# Fitting an antibody to a Holliday junction resolvase

Charged side chains are comfortable in water, and a binder that covers them must repay the solvation they lose. This site on the Holliday junction resolvase from Streptomycetaceae poses that problem with a mix of acidic, basic and nonpolar residues, many on loops.

Target sequence: MTRSNYARGRDLEHRVRSELREQGYEVLRTAGSKSKVDLVAIKPRQILFVQCKRSGALPPAEWNALWDLSAIAGAVPVLAEQLSRGRRYWRLTARKAIPGARQPMVELQLDELAGVPL

Starting antibody Fv: VH: EVQLLESGGGLVQPGGSLRLSCAASGFTVFDRAMSWVRQAPGKGLEWVSSIPAYGSQTYYADSVKGRFTISRDNSKNTLYLQMNSLRAEDTAVYYCARLPTFPPNNPQYKAVWGQGTTVTVSS VL: QAVLTQPASLSASPGASASLTCTLRSGIYVDIKSVYWYQQKPGSPPQYLLRYSSNSNKQQGSGVPSRFSGSKDASANAGILLISGLQSEDEADYYCMILHKGRTVFGGGTKLTVL

Predicted complex (target, then binder):
């Protein structure tokens, strides 16, 4: 049975929230489908702005919205991707100027974020 | 140069208490996640406890939870392990460690281990 | 059930290669974990060797020769430490480690003998 895109997106967000909480983050969810950020995760001296996207890709407008908002708050911009076995997390490293360009990001391991700002 | 030096080990009776110290130099203990790792004679490494950078959330192995308390004194740049209700199976060399963290390739996040301090629990 | 499983011992000849495995328990996937490796010689504390998550996300420990490298075998759910060009001083105990649910988890260790 094929699950709806809404149900699959909701499942990913719930799993990411759970994994962030396991790492000791206080996690806030945003409301509404047009939010720049799905989750805000907070530890001492570390704030993550997380967008959950099953494909692991964001168009430039969404990418740059996440990037710009994170820069305002001094937060780490994070993209959460669904894998066949688990989730993969990416830290954005620059704005995305061109549609279809390689996404400037590096892989994160949530377990390794020991409360030190990136 | 980054160094960790453990002290406070010794011989103690079952049910007794002991406090281990780990003096750090070359970095600020408060700014790093710090851990205690122990090794019983002839056995492998066992993680005991961790305290995060800046934080108050502490973590313990199930074998020591409720009996051991990790803490730090930032004015002395020192990590502590208070060990209460000691048992024979707590006999080990206790290492203080600054484990590696992200991002990779940043020299200030290199792993560092102390030389260890020996705790012997016997009657 | 152990979270990380390593073979207790392994032997290899000088100049050859040794492949040390670290298998994760079912339900914990190597695909999404960094695998850390430590070397310990008798009477000494452990020494950090390297960390491997992917070819683009890895770290060599300070002063650790490039003949030490990490990889993964996803089909076996295992991290791998490869030591090439084995030297007599590589004879040691080797531990893998992962971070999992806020805890640090070590494997049981592999004693490498260089014959």
């Amino acid at each position: 049975m094929t699950r709806s895109n809404y149900a699959r997106g909701r499942d990913l967000e719930h799993r990411v929230r759970s994994e962030l909480r396991e790492q000791g983050y206080e996690v806030l969810r945003t409301a509404g489908s047009k939010s720049k950020v799905d989750l805000v995760a907070i530890k001492p001296r570390q704030i993550l702005f997380v967008q959950c996207k099953r494909s692991g890709a964001l168009p430039p407008a969404e990418w740059n919205a996440l990037w710009d908002l994170s820069a305002i708050a001094g937060a780490v911009p994070v993209l959460a991707e669904q894998l066949s076995r688990g989730r993969r997390y990416w830290r954005l490293t620059a704005r995305k100027a061109i549609p279809g360009a390689r996404q400037p990001m590096v892989e994160l391991q949530l377990d390794e974020l020991a409360g030190v700002p990136l | 140069e980054v160094q960790l030096l453990e002290s406070g080990g010794g011989l103690v009776q079952p049910g007794g208490s002991l406090r281990l110290s780990c003096a750090a130099s070359g970095f600020t203990v408060f700014d790093r996640a710090m851990s205690w790792v122990r090794q019983a004679p002839g056995k492998g490494l066992e993680w005991v406890s961790s305290i995060p950078a800046y934080g108050s959330q502490t973590y313990y192995a199930d074998s020591v939870k409720g009996r051991f308390t990790i803490s730090r004194d930032n004015s002395k740049n020192t990590l502590y392990l208070q060990m209460n209700s000691l048992r024979a199976e707590d006999t080990a060399v206790y290492y203080c460690a600054r484990l590696p963290t992200f991002p990779p390739n940043n020299p200030q996040y290199k792993a560092v281990w102390g030389q260890g301090t020996t705790v012997t629990v016997s009657s | 059930q152990a979270v990380l499983t390593q073979p207790a011992s392994l032997s290899a000849s000088p100049g050859a290669s040794a492949s040390l495995t670290c298998t994760l328990r079912s339900g914990i996937y190597v695909d999404i974990k960094s695998v850390y490796w430590y070397q310990q010689k008798p009477g000494s504390p452990p020494q950090y060797l390297l960390r491997y998550s992917s070819n683009s996300n890895k770290q060599q420990g300070s002063g650790v020769p490039s003949r030490f490298s990490g990889s993964k075998d996803a089909s076996a759910n295992a991290g791998i430490l490869l030591i090439s060009g084995l030297q007599s001083e590589d004879e040691a105990d080797y531990y893998c480690m992962i971070l999992h649910k806020g805890r640090t988890v070590f494997g049981g260790g592999t004693k490498l003998t260089v014959l």

All structures and outcomes here are computed predictions, untested by experiment. Numbering runs sequentially along each chain. Antibody residues are marked heavy or light, and all others belong to the target. Each variant is compared with the baseline, the best design so far, and its swaps carry forward only if it becomes the new baseline.

## The heavy chain near the target's tail

What does heavy Asp31Glu/Pro100Gly do, given that neither original residue steadily touches the target? Predicted affinity is about the same, so the baseline stands. The pose shifts: heavy Gly100 grazes Val116 and Pro117, heavy Leu99 meets Val116, and heavy Ala111 and Trp113 meet Leu118. Extra contacts evidently need not bring a gain.

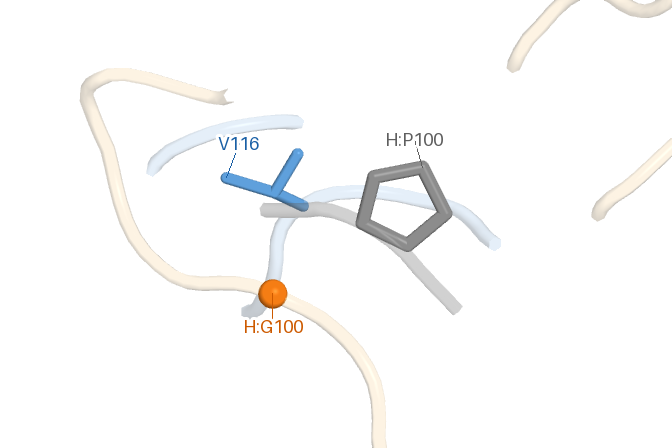
Heavy Pro100Gly near Val116, with the old side chain gray, the new orange and target residues blue. Here and below, any dashes link polar atoms that lie close in one sampled model; only those that persist from model to model count as bonds in the text.

How does heavy Asp31Glu/Tyr54Ala/Tyr59Leu fare, when heavy Tyr54 rests on Arg45 and Pro117 and heavy Tyr59 brushes Gln23 and Gly24? It is a far poorer predicted binder, with no reliable placement. Losing the heavy Tyr54 ring is a plausible cause, since aromatic faces suit both proline and arginine.

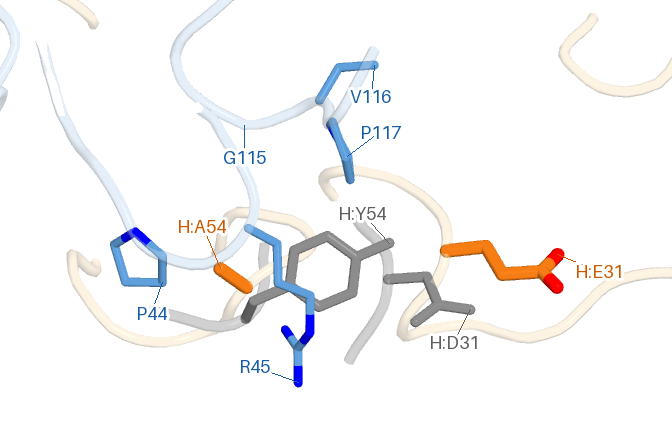
Heavy Tyr54Ala/Asp31Glu with Pro44, Arg45, Val116 and Pro117.

## Around Asp111 and Glu112

Light Ser34 hydrogen-bonds to Glu112, and light Asn57 skims Glu107. What follows from light Ser34Asn/Asn57Ser? The modelled interaction gets weaker, and the pose becomes uncertain. The longer asparagine may not fit where serine's hydroxyl meets the carboxylate.

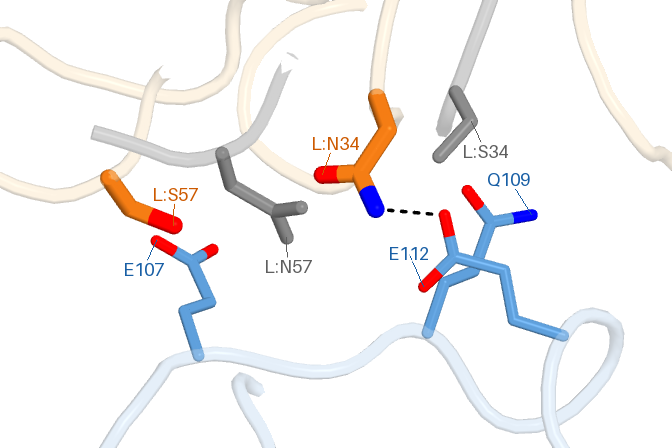
Light Ser34Asn/Asn57Ser with Glu107, Gln109 and Glu112.

Light Asp31 and Lys33 form salt bridges with Arg85 and Asp111 respectively, while light Ser54 grazes Glu107. What about light Asp31Gly/Lys33His/Ser54Asn? Predicted affinity is much lower, and no dependable pose emerges. Glycine is uncharged and histidine mostly so, which probably costs both bridges.

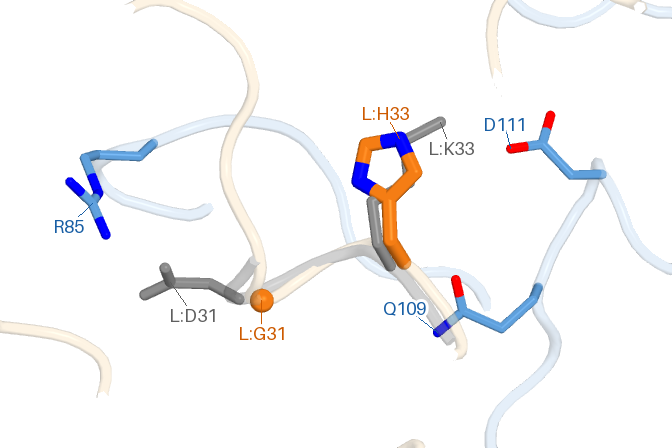
Light Lys33His/Asp31Gly, overlaid on the baseline pose, with Arg85, Gln109 and Asp111.

Heavy Phe102 lies against Leu108 and Glu112, heavy Thr101 just reaches Glu112, and heavy Pro52 has no steady partner. How does heavy Pro52Gln/Thr101Ala/Phe102Lys compare? The modelled interface deteriorates sharply, leaving no trustworthy contacts. A charge replacing the ring beside nonpolar Leu108 is the likeliest cause, though that swap is not isolated.

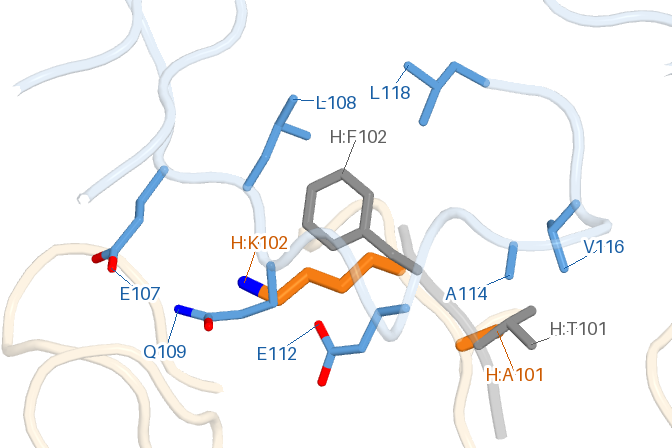
Heavy Phe102Lys/Thr101Ala with target residues including Leu108, Glu112 and Ala114.

What happens with light Arg51Tyr/Leu99Phe, where the framework arginine forms a salt bridge with Glu112 and the leucine covers Asp111 and Glu112? The variant is far inferior by the score and cannot be placed with confidence. Tyrosine offers no positive charge, and phenylalanine may crowd the acidic pair.

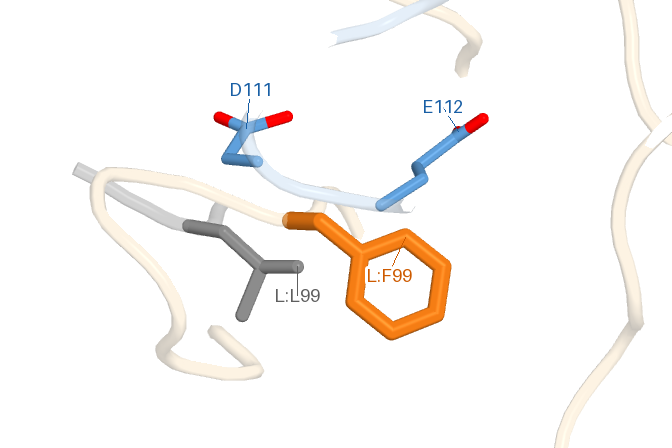
Light Leu99Phe with Asp111 and Glu112.

## The periphery and the stretch from Glu107 to Gln109

Neither heavy Ser56 nor heavy Gln108 holds a steady contact, so what does heavy Ser56Asp/Gln108Tyr do? The modelled interaction gets much weaker, with no settled pose. The contacts do not explain this.

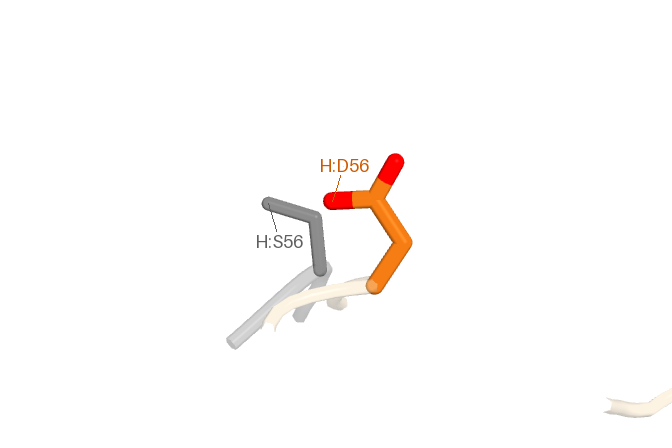
Heavy Ser56Asp, overlaid on the baseline pose, with no target residue near enough to draw.

What comes of heavy Pro104Ile with light Ser53Leu, when the proline lacks a steady partner and the serine brushes Gln109? The modelled interface improves, making this the baseline. In a shifted pose, light Leu53 settles against Glu107 and Leu108, and light Ser34 and Leu99 gain backbone hydrogen bonds to Gln109. Leucine's larger nonpolar surface plausibly helps, although heavy Ile104, still without steady contact, could act through loop shape.

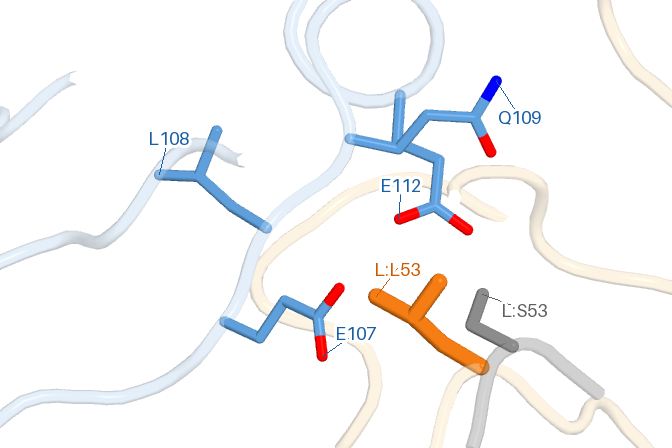
Light Ser53Leu with Glu107, Leu108, Gln109 and Glu112.

Heavy Ala33 skims Gly115, and heavy Asn106 has no regular contact. How does heavy Ala33Glu/Asn106Ser fare? It is roughly level by the score and is not kept. Neither new residue engages the target. As the pose moves, heavy Ile104 gains a backbone hydrogen bond to Arg91 while heavy Tyr54 leaves Pro44, perhaps an even trade.

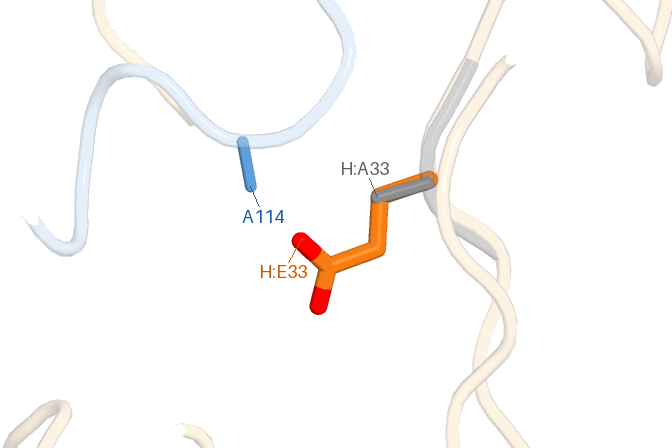
Heavy Ala33Glu near Ala114.

What about heavy Ala33Lys, beside Gly115, with light Leu53His/Lys101Phe? Light Leu53 lies on Glu107 and Leu108, and light Lys101 grazes Glu22, Gln23 and Asp111. Predicted affinity is far lower, and the pose is unreliable. Histidine may pack less well than leucine, and phenylalanine removes a positive charge from acidic surroundings.

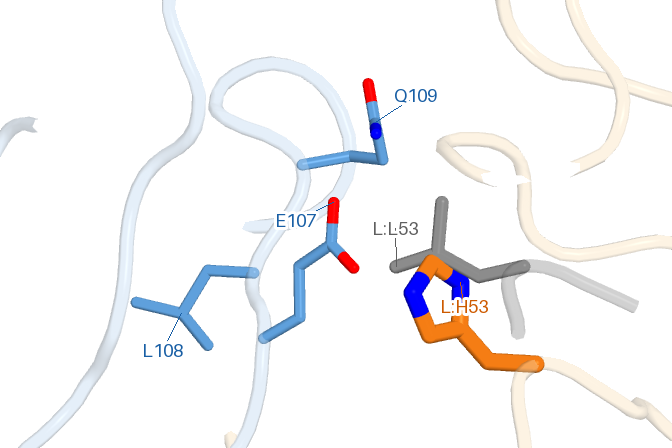
Light Leu53His with Glu107, Leu108 and Gln109.

## The Arg85 loop and the Glu22 helix

Heavy Arg32 has no steady partner, while light Ile32 brushes Leu83, Arg87 and Gln109. What do heavy Arg32Glu and light Ile32Glu do together? They give a much poorer predicted binder with no credible pose. Partly burying a carboxylate near Leu83 may be costly, as may the heavy-chain charge reversal.

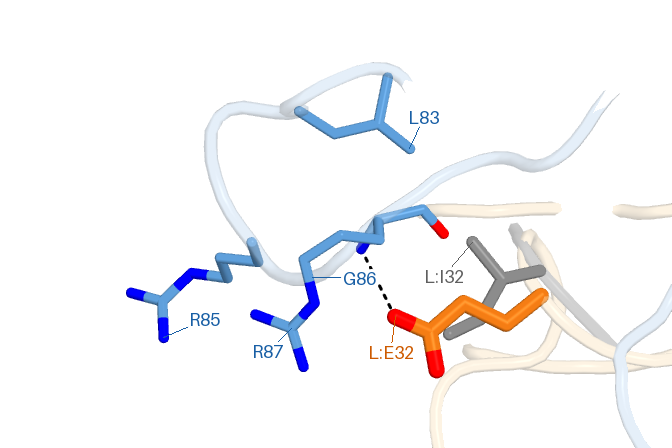
Light Ile32Glu with Leu83, Arg85, Gly86 and Arg87.

What if that same isoleucine changes in light Ile32Val/Gly102Leu, along with a glycine that just reaches Asp111? The modelled interaction gets stronger, and both swaps join the baseline. The pose shifts, with light Val32 making a backbone hydrogen bond to Gln109 and light Leu102 resting on Gln23. Light Ala74 and Asn77, in the framework, gain hydrogen bonds to Arg85. These gains apparently outweigh the lost contacts of heavy Tyr54 with Pro44, light Ser34 with Gln109 and light Leu53 with Leu108.

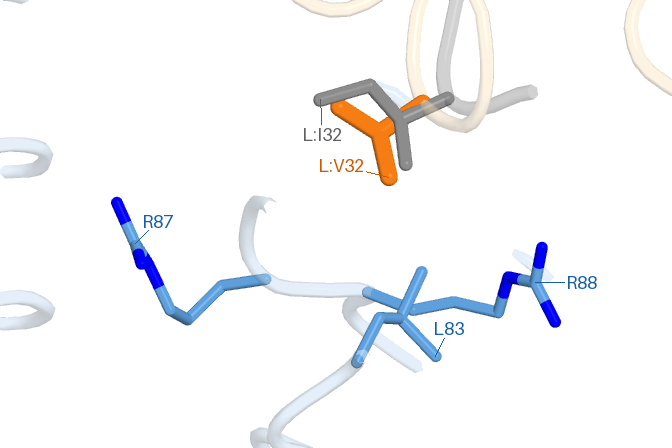
Light Ile32Val with Leu83, Arg87 and Arg88.

Light Tyr29 lies across Arg85 and Gly86, and light Ser54 skims Glu107. How does light Tyr29Glu/Ser54Thr compare? The modelled interface deteriorates badly, and its geometry is uncertain. Losing the ring's broad contact probably contributes.

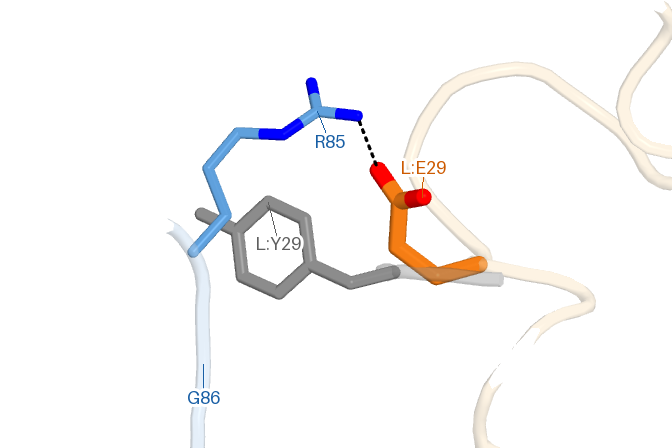
Light Tyr29Glu with Arg85 and Gly86.

And light Tyr29Glu/His100Tyr, which replaces the same ring along with a histidine grazing Asp111? Predicted affinity is lower than the baseline's. Light Tyr100 still only grazes Asp111. Light Glu29 forms a salt bridge with Arg85, but the pose shifts and light Asp31, Ala74 and Asn77 lose their bonds to that arginine. The new acid seems to displace existing partners.

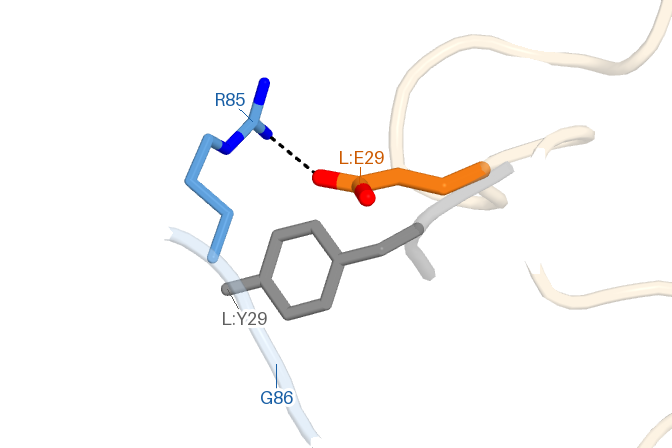
Light Tyr29Glu in this variant, with Arg85 and Gly86.

What follows from heavy Asp31Glu/Pro52Gln with light Asp31Glu? Heavy Asp31 now brushes Val116 and Pro117, heavy Pro52 has no steady contact, and light Asp31 pairs with Arg85. The variant is a better predicted binder and becomes the baseline. Light Glu31 keeps the salt bridge, heavy Gln52 skims Lys43 and Pro44, and heavy Glu31 has no steady partner. Glu22 gains a salt bridge from light Lys101 and packing from light Leu102. The longer reach of light Glu31 may ease the fit, but no swap can be credited alone.

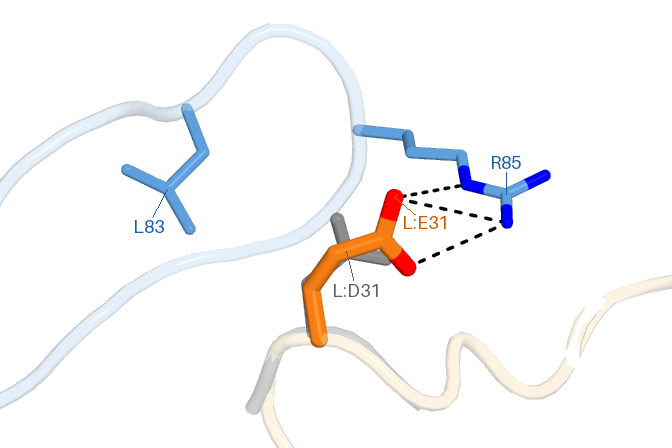
Light Asp31Glu with Leu83 and Arg85.

## The patch at Pro44, Arg45 and Pro117

Heavy Tyr54 now covers Pro44, Arg45 and Pro117, heavy Ile104 grazes Glu112, and light Tyr29 rests on Arg85 and Gly86. What does heavy Tyr54Lys/Ile104His with light Tyr29Asp do? The modelled interaction gets far weaker, without a reliable pose. Trading both rings for charged groups probably strips packing from two separate patches.

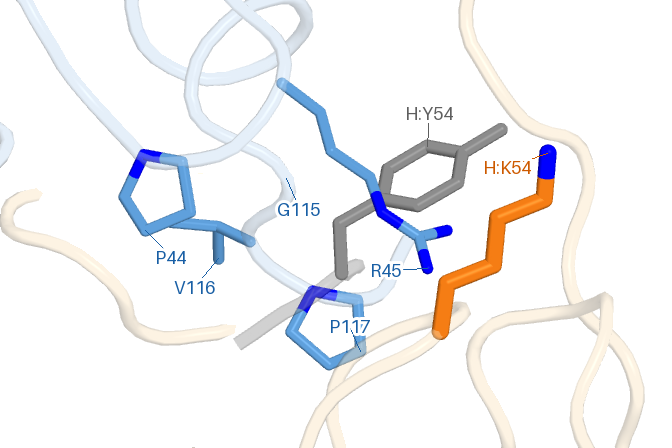
Heavy Tyr54Lys with Pro44, Arg45 and Pro117.

What about heavy Tyr54Val/Tyr109Val with light Leu99Gln? Heavy Tyr54 covers the same patch, heavy Tyr109 lacks steady contact, and light Leu99 sits on Asp111 and Glu112. The variant is greatly inferior by the score. Heavy Val54 reaches only Arg45, while light Gln99 touches Glu112 and Leu113 and hydrogen-bonds to the latter's backbone. Heavy Ile104 gains contacts with Val76, Arg91 and Leu108, but light Ser34 and Arg51 lose their bonds to Glu112, and light Lys101 its bridge to Glu22. The additions seem a poor exchange for ring packing and paired charges.

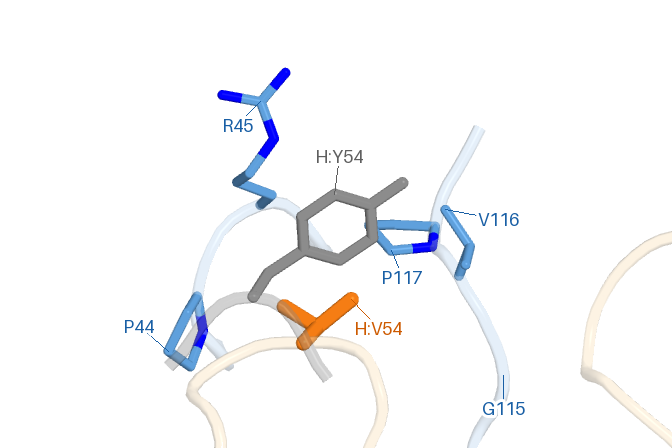
Heavy Tyr54Val with Pro44, Arg45 and Pro117.

## The whole interface

The best design carries heavy Asp31Glu/Pro52Gln/Pro104Ile and light Asp31Glu/Ile32Val/Ser53Leu/Gly102Leu. It is a far better predicted binder than the start, though its interface is modelled with only moderate confidence.

Final sequence: VH: EVQLLESGGGLVQPGGSLRLSCAASGFTVFERAMSWVRQAPGKGLEWVSSIQAYGSQTYYADSVKGRFTISRDNSKNTLYLQMNSLRAEDTAVYYCARLPTFPINNPQYKAVWGQGTTVTVSS VL: QAVLTQPASLSASPGASASLTCTLRSGIYVEVKSVYWYQQKPGSPPQYLLRYLSNSNKQQGSGVPSRFSGSKDASANAGILLISGLQSEDEADYYCMILHKLRTVFGGGTKLTVL

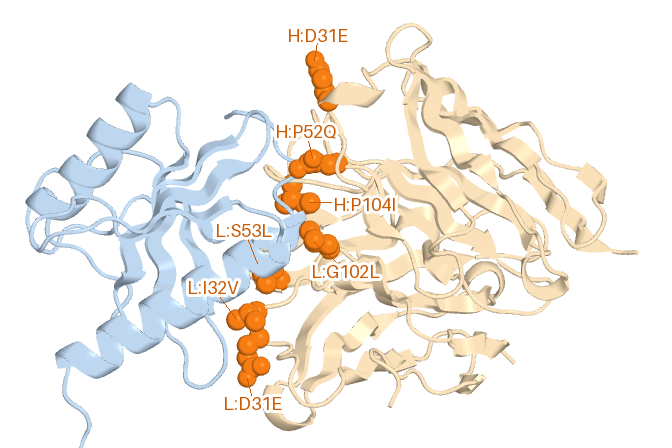
The final complex, with the target pale blue, the antibody pale orange and changed side chains as orange spheres.

The predictions favor giving the target's charges well-placed partners. Glu112 takes hydroxyls from light Ser34 and Tyr36 and a positive charge from light Arg51. Asp111 and Glu22 pair with light Lys33 and Lys101 respectively. Arg85 takes an acid at light position 31, supported by framework hydrogen bonds.

Around these pairs, the predictions favor aromatic rings at heavy 54, heavy 102 and light 29, leucines at light 53, 99 and 102, and a small nonpolar side chain at light 32. They disfavor shrinking or charging those rings, removing salt bridges, and adding a rival acid beside Arg85. Because every variant combines swaps, these preferences for individual positions remain inferences.